An acidic protein surface poses a double problem: a binder must cover its exposed hydrocarbon without stranding the nearby carboxylates away from water or a polar partner. The site considered here, on the ribonuclease VapC from Haloarculaceae, is such a surface, with aliphatic side chains set among aspartates and a glutamate. The binder is a helical miniprotein of 80 residues. All structures and outcomes described are computed, not measured.

Target sequence: MILDACFLIDLLEGDDAAVAKLDEISDDLLVVPTLVYTEVAVGIDPETAAGKRFEEIMDGIPLAPYDGEATRHAVDVQRDLQSRGERIGAVDAMIAGIALARGEPIVTRNAGEFARTPVRVSPY

Starting binder: GMSSREIREFMRRRGMPPTREEIILLFMLRQFEIDRAQLEAALARVGEGDPELRARLRHAEARIADLHRQLIASIERRMA

The predicted pose of the binder on its target:
């Protein structure tokens, strides 16, 4: 299962829905896209309790790369959406590409962003 | 010691739903339990002498022990 940035941020803030979702999926194979790690980590001061907690959580979760296969999927997704006037954010298209390359759902609060893509979503 | 699953079951039987902090600790413990199992399987296939895989296994084992200690301390504080 692919974890998105909003899920990680909600977890760090102690959001009840995010914590309950984490408990539900704890036995699944979880990954965080490199792009998502970058997005969340840039917004956190590593010297704070939140920054240290983030690093502790991430220590046990593999990073999923935005590689050539994910890139080809992201291009296909965005081209299809663009042809219908329904472009999504560039980062969301890249995350969709990673999910498609791996054949895995995305854990997200924002199911609507992926609704027009072939990506499966596990909302919280 | 007890696995993450056994700790959850212990808490459930006692009517002690985990706190937000305990859920996060149980999650981290579970992730390192999975990592340990995968590293053990990799060492069995590639060779027990692989220094990178052995270092990663020692790290996972150290994290499991530390997270287990934190969970037990948290549960004991709530039982007191």
């Amino acid at each position: 299962m692919i974890l998105d940035a909003c899920f990680l941020i909600d977890l760090l803030e102690g959001d009840d829905a995010a914590v309950a979702k984490l408990d539900e999926i704890s036995d699944d194979l979880l990954v965080v896209p490199t792009l998502v790690y970058t997005e969340v980590a840039v917004g956190i001061d590593p010297e704070t309790a939140a920054g240290k907690r983030f690093e502790e959580i991430m220590d046990g979760i593999p990073l999923a790369p935005y590689d050539g296969e994910a890139t080809r999927h992201a291009v296909d997704v965005q081209r299809d959406l663009q042809s219908r006037g329904e472009r999504i954010g560039a980062v969301d298209a890249m995350i969709a590409g990673i999910a498609l390359a791996r054949g895995e759902p995305i854990v997200t609060r924002n199911a609507g962003e992926f609704a027009r893509t072939p990506v499966r979503v596990s909302p919280y | 010691g007890m696995s993450s699953r056994e700790i959850r079951e212990f808490m459930r039987r006692r009517g002690m739903p985990p706190t937000r902090e305990e859920i996060i600790l149980l999650f981290m413990l579970r992730q390192f339990e999975i990592d340990r199992a995968q590293l053990e399987a990799a060492l069995a296939r590639v060779g027990e002498g692989d220094p990178e895989l052995r270092a990663r296994l020692r790290h996972a084992e150290a994290r499991i022990a530390d997270l287990h200690r934190q969970l037990i301390a948290s549960i004991e504080r709530r039982m007191a």

Each design introduces substitutions into the template, the best binder so far, and they carry forward only if that design replaces it.

## Design 1

Arg20→Lys and Gln38→Tyr alter binder helix 2. Arg20 pairs with target Asp16 and hydrogen-bonds to the backbone of target Gly14, while Gln38 grazes target Leu29. Under these substitutions, predicted affinity moves upward, and the design becomes the template. Lys20 keeps both polar interactions and adds packing against target Asp16 and Val19. Tyr38 finds no lasting partner, so the lysine's fit may matter, although neither change is isolated.

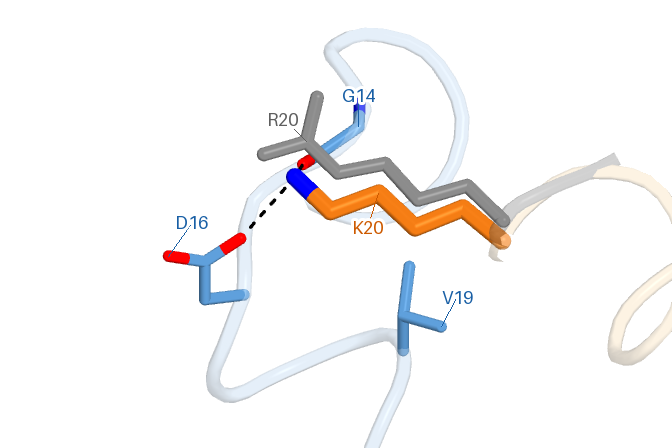
Arg20→Lys beside target Gly14, Asp16 and Val19, with the old side chain gray, the new one orange and target residues blue. In every panel, a dashed line is a polar contact in that particular model; the text counts only contacts that most of the models share.

## Design 2

Lys20→Met, Phe27→Leu and Met28→Gln replace the partner of target Asp16, a ring seated among target Leu22, Ser26, Leu30 and Ile61, and a methionine against target Glu56 and Ile57. The combination is predicted to strongly disfavor complex formation. The binder shifts: Met20 meets target Leu11, Leu27 retains only target Leu22, and Gln28 hydrogen-bonds to target Glu56 and Asp59. Lost salt bridges and poorer hydrophobic filling probably outweigh these new bonds.

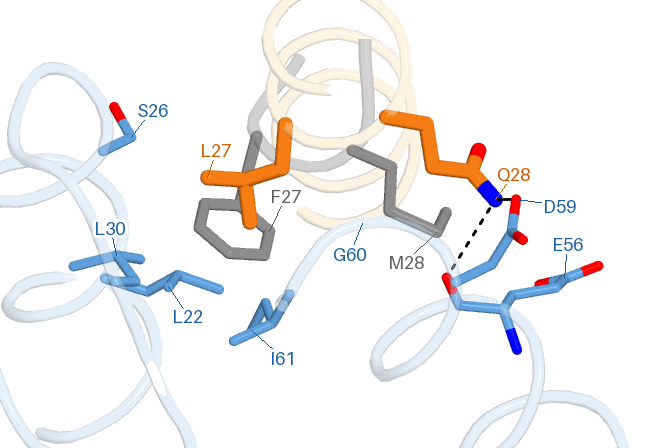
Phe27→Leu and Met28→Gln near target Leu22, Leu30, Glu56 and Asp59.

## Design 3

Arg8→Asp, in helix 1, accompanies Ile24→Gly and Arg30→Tyr. The arginines pair with target Asp23 and Asp27, respectively, and Ile24 rests on target Ile57. Due to these substitutions, the modelled interaction is severely undermined. No reliable binding geometry emerges; charge repulsion and a helix loosened by glycine are plausible causes.

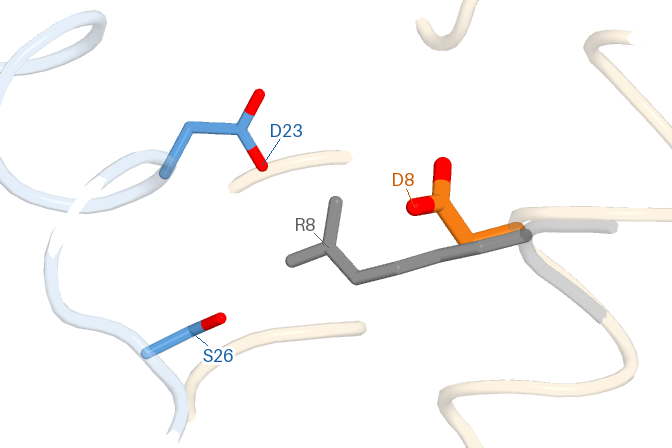
Arg8→Asp, overlaid on the template's pose, near target Asp23 and Ser26.

## Design 4

Glu22→Gln and Asp35→Arg change helix 2 residues that lack stable target contacts. Applied to the template, they favor predicted binding, and both are retained. Arg35 hydrogen-bonds to the backbone of target Asp59 and lies against target Gly60, while Gln22 stays unengaged. Removing negative charge may also suit this acidic site.

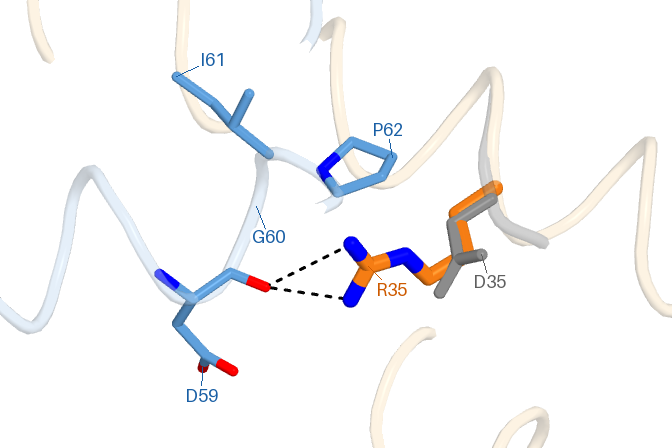
Asp35→Arg beside target Asp59, Gly60, Ile61 and Pro62.

## Design 5

Arg8→Tyr, Lys20→Arg and Arg30→Phe alter the salt-bridge partners of target Asp23, Asp16 and Asp27. Under this set, computed affinity moves sharply downward. The binder cannot be placed with confidence. Since position 20 merely reverts, the likelier cause is that neutral rings cannot replace the charge pairs.

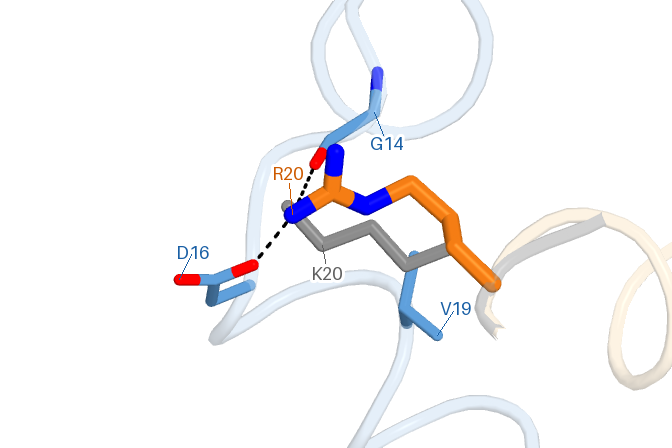
Lys20→Arg near target Gly14, Asp16 and Val19.

## Design 6

Met28→Phe, Arg30→Asp and Ile34→Arg affect, in turn, packing against target Glu56 and Ile57, the bridge to target Asp27, and a glancing loop contact. Together they are expected to strongly disfavor complex formation. Phe28 covers target Ile57, Gly60 and Ile61, and Arg34 takes over the bridge, but binder Glu21, Ile24 and Gln31 lose interactions. The ring may crowd its neighbors, and Asp30 may repel the acidic loop.

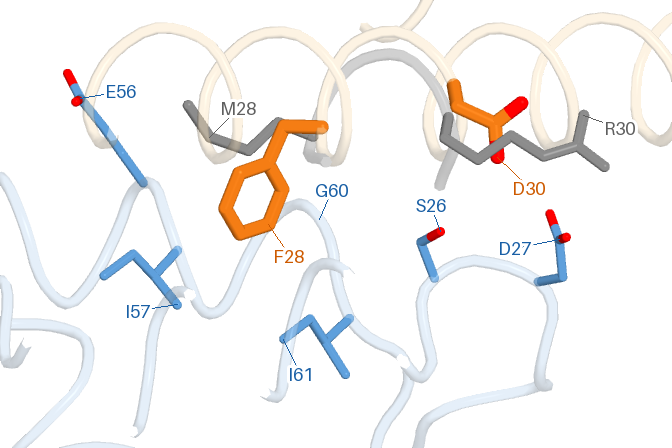
Met28→Phe and Arg30→Asp near target Ser26, Asp27, Ile57 and Ile61.

## Design 7

Arg8→Tyr, Gln31→Asn and Arg35→Leu replace the partner of target Asp23 and the residues bonding to the target backbone at Ser26 and Asp59. Due to these changes, the predicted interaction is greatly undermined. Without a dependable pose, the explanation is tentative: asparagine may be too short, tyrosine lacks charge, and leucine's side chain cannot hydrogen-bond.

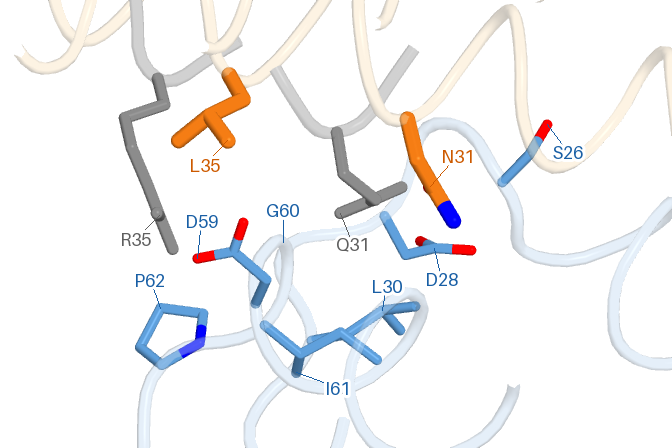
Gln31→Asn and Arg35→Leu, overlaid on the template's pose, near target Ser26, Asp59 and Gly60.

## Design 8

Phe27→Arg and Phe32→Ile replace the rings on the hydrophobic patch and on target Asp59 and Gly60; Arg63→Lys alters a helix 3 bridge to that aspartate. Applied to the template, they strongly disfavor modelled binding. Arg27 keeps only target Leu22, Ile32 keeps only target Gly60, and Lys63 bonds to the backbone of target Glu56. Placing charge against hydrocarbon is probably costly.

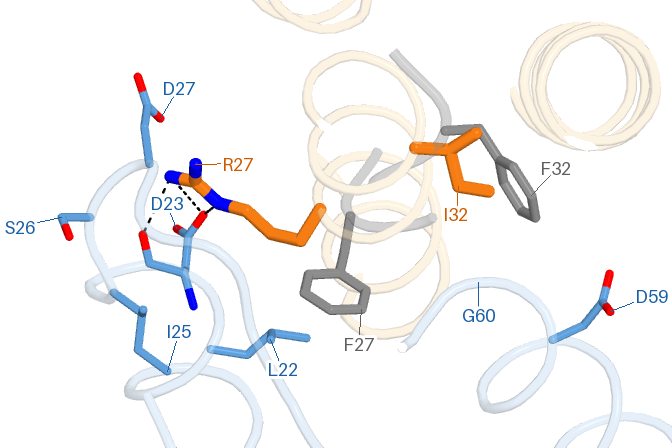
Phe27→Arg and Phe32→Ile near target Leu22, Ser26, Asp59 and Gly60.

## Design 9

Arg8→Asn and Arg35→Tyr exchange the arginines contacting target Asp23 and target Asp59 and Gly60. Under this pair, predicted affinity moves steeply downward. Neither newcomer engages the target consistently. Binder Arg12 picks up target Asp23, apparently without compensating for the lost charge and backbone bond.

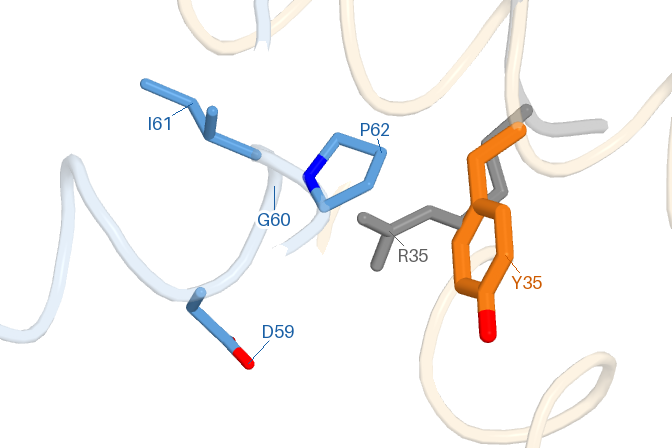
Arg35→Tyr beside target Asp59, Gly60 and Pro62.

## Design 10

Glu21→Met removes the salt-bridge partner of target Arg53, while Arg35→Glu and His59→Lys change residues hydrogen-bonded to target Asp59. The set is predicted to heavily disfavor complex formation. Lys59 pairs with that aspartate, but Met21 only brushes target Arg53 and Glu35 is disengaged. The losses, perhaps with repulsion of Glu35, seem to dominate.

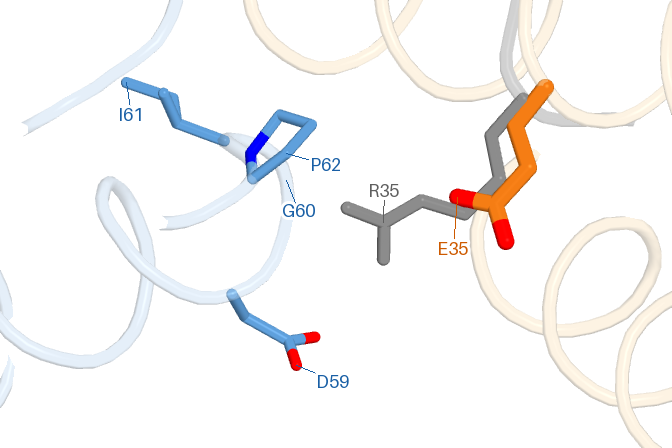
Arg35→Glu beside target Asp59, Gly60 and Pro62.

## Design 11

Gln31→Lys and Arg35→Ala replace the donors to the target backbone at Ser26 and Asp59, and Arg36→Gln changes a noncontacting residue. Due to these substitutions, the computed interaction is badly undermined. Lys31 merely skims the target loops, and Ala35 and Gln36 hold no contacts, suggesting that the backbone bonds are missed.

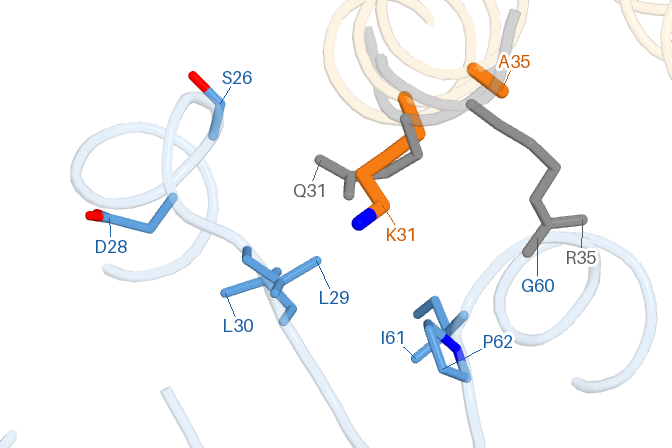
Gln31→Lys and Arg35→Ala near target Ser26, Asp28, Leu30 and Gly60.

## Design 12

Arg12→Ala, Tyr38→Gln and His68→Ser change one residue per helix, none in persistent contact with the target. Applied to the template, they favor predicted binding and are carried forward. The restored Gln38 grazes target Leu29, and binder Arg35 shifts from target Asp59 toward Pro62. These contacts do not clearly explain the gain.

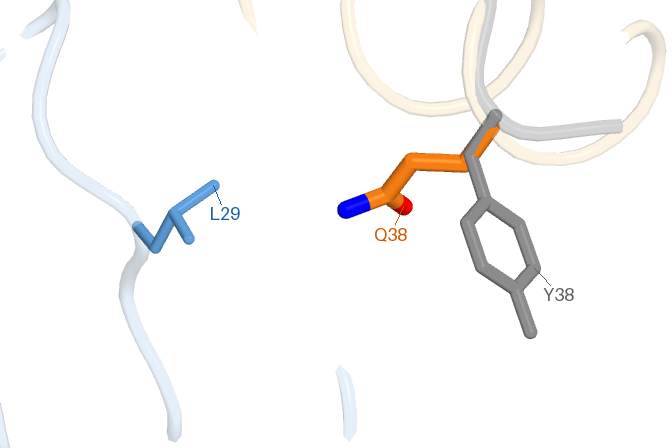
Tyr38→Gln beside target Leu29.

## Design 13

Gly1→Met and Ser68→Asn alter noncontacting positions at the amino terminus and in helix 3. Under them, predicted affinity scarcely moves, and the template stands. Neither new residue engages the target.

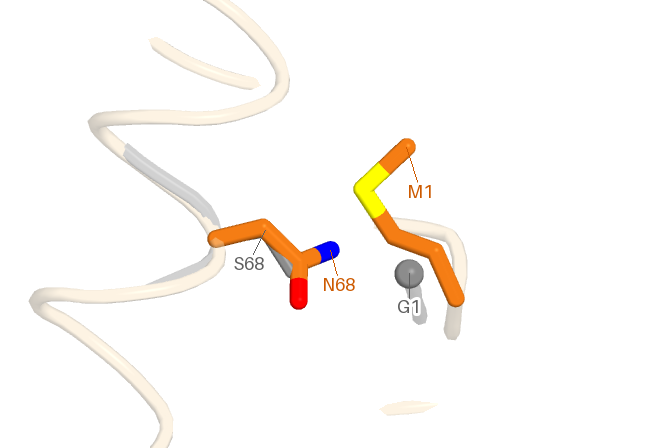
Gly1→Met and Ser68→Asn, with no target residue close enough to draw.

## Design 14

Phe27→Met and Phe32→Ile exchange the rings on the hydrophobic patch and on target Asp59 and Gly60. The pair is expected to disfavor complex formation. Met27 reaches all of the ring's former partners, whereas Ile32 touches only target Gly60. Flat, rigid rings may cover these surfaces better, though their contributions are not separated.

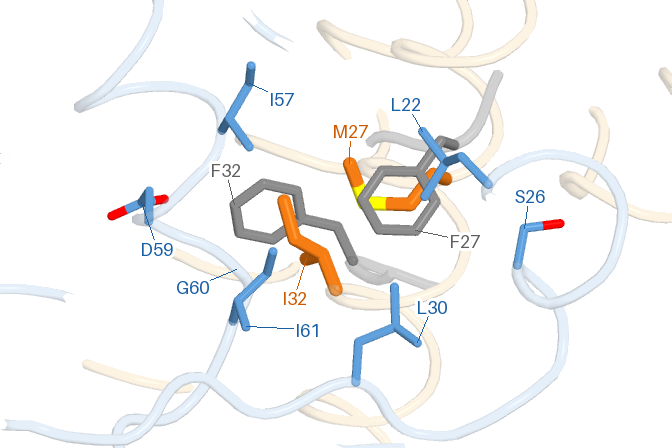
Phe27→Met and Phe32→Ile near target Leu22, Leu30, Asp59, Gly60 and Ile61.

## Design 15

Lys20→Arg, Gln31→Arg and Arg35→Met change residues now bonded to the target backbone at Gly14, Ser26 and Gly60. With these substitutions, the modelled interaction is essentially undisturbed, and the template stays. Arg20 preserves the polar contacts, Met35 lies against target Gly60, and Arg31 bonds to the target backbone at both Ser26 and Asp28. Gains at position 31 may offset the bond lost at 35.

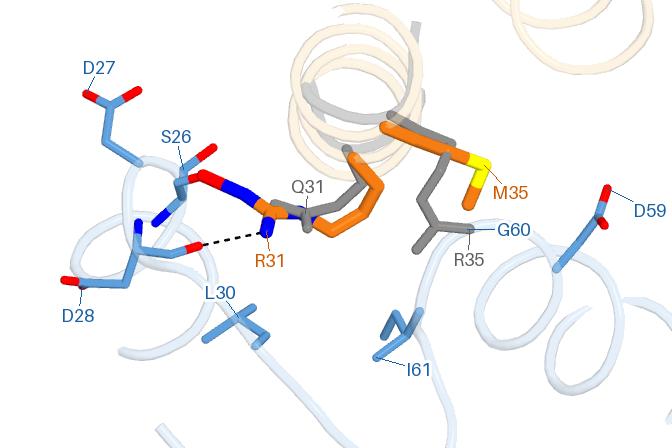
Gln31→Arg and Arg35→Met near target Ser26, Asp28, Leu30 and Gly60.

## Design 16

Gly1→Ser, Leu29→His and Arg54→Gln affect binder residues without lasting target contacts. The set is predicted to favor complex formation and gives the new template. The replacements also stay off the interface, so contacts leave the improvement unexplained.

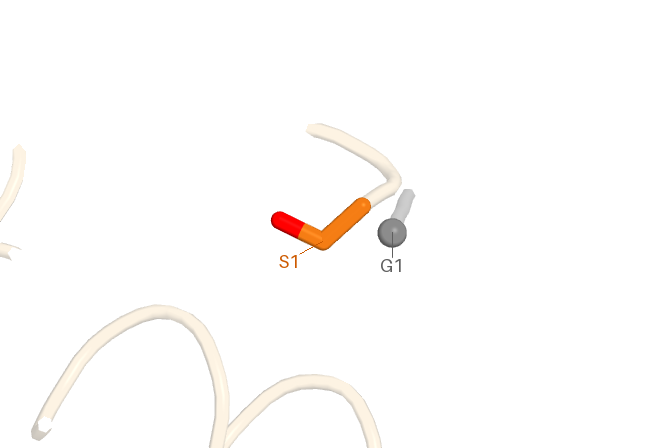
Gly1→Ser, with no target residue close enough to draw.

## Design 17

Arg8→Tyr and Glu21→Gln replace the salt-bridge partners of target Asp23 and Arg53, and Gln38→Leu alters a marginal contact with target Leu29. Due to these changes, the predicted interaction is severely undermined. Tyr8 disengages, while Gln21 and Leu38 make only faint contact. Losing both charge pairs is the probable cause.

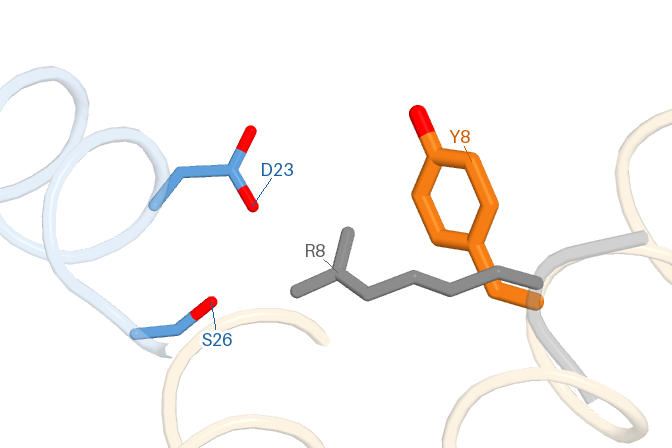
Arg8→Tyr near target Asp23 and Ser26.

## Design 18

Lys20→Thr changes the partner of target Gly14, Asp16 and Val19, and Ile23→Leu a residue against target Val19 and Asp23. Applied to the template, they disfavor computed binding. Leu23 keeps the same neighbors, but Thr20 reaches only target Val19, presumably being too short and lacking the charge to replace lysine.

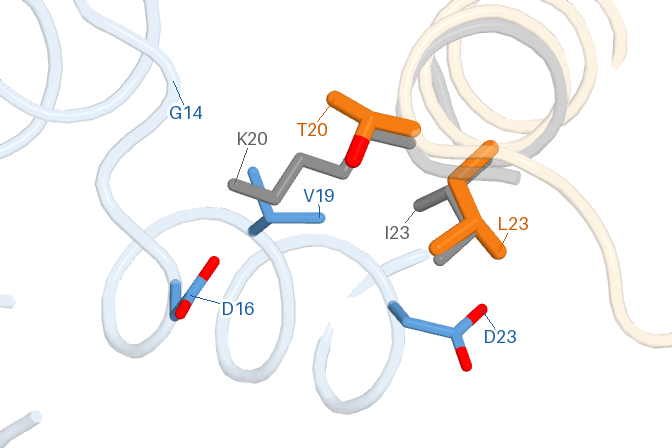
Lys20→Thr and Ile23→Leu near target Gly14, Asp16, Val19 and Asp23.

## The resulting binder

Design 16 is the best overall, with predicted binding far better than at the start. It carries Gly1→Ser, Arg12→Ala, Arg20→Lys, Glu22→Gln, Leu29→His, Asp35→Arg, Arg54→Gln and His68→Ser.

Final binder: SMSSREIREFMARRGMPPTKEQIILLFMHRQFEIRRAQLEAALARVGEGDPELQARLRHAEARIADLSRQLIASIERRMA

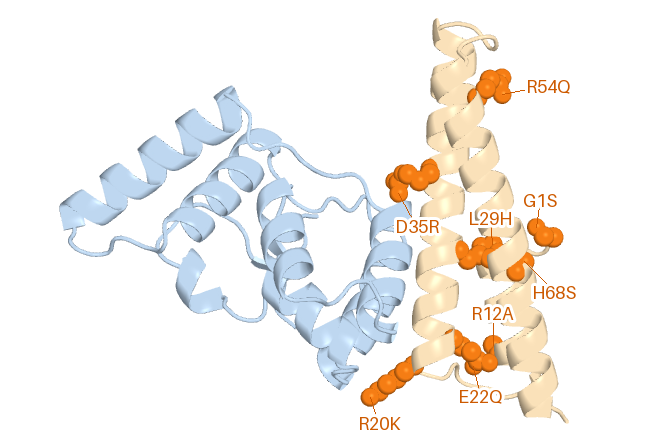
The final complex, with the target pale blue, the binder pale orange and side chains differing from the start as orange spheres.

Although grouped substitutions leave individual roles uncertain, the predictions favor a hydrophobic face on binder helix 2. Phe27 fills the patch around target Leu22, Leu30 and Ile61, Phe32 covers target Asp59 and Gly60, and nonpolar side chains at 23, 24 and 28 extend the packing.

Around this face they favor complementary charges: binder Arg8, Lys20 (or arginine), Arg30 and Glu21 opposite target Asp23, Asp16, Asp27 and Arg53, respectively. Binder His59 and Arg63 meet target Asp59 and Glu56. Positions 31 and 35 suit donors that reach the target backbone, such as Gln31 and Arg35; methionine at 35 is tolerated in a design carrying Arg31. The predictions disfavor combinations that strip the salt bridges, replace the phenylalanines, or put carboxylates at binder positions 8, 30 or 35.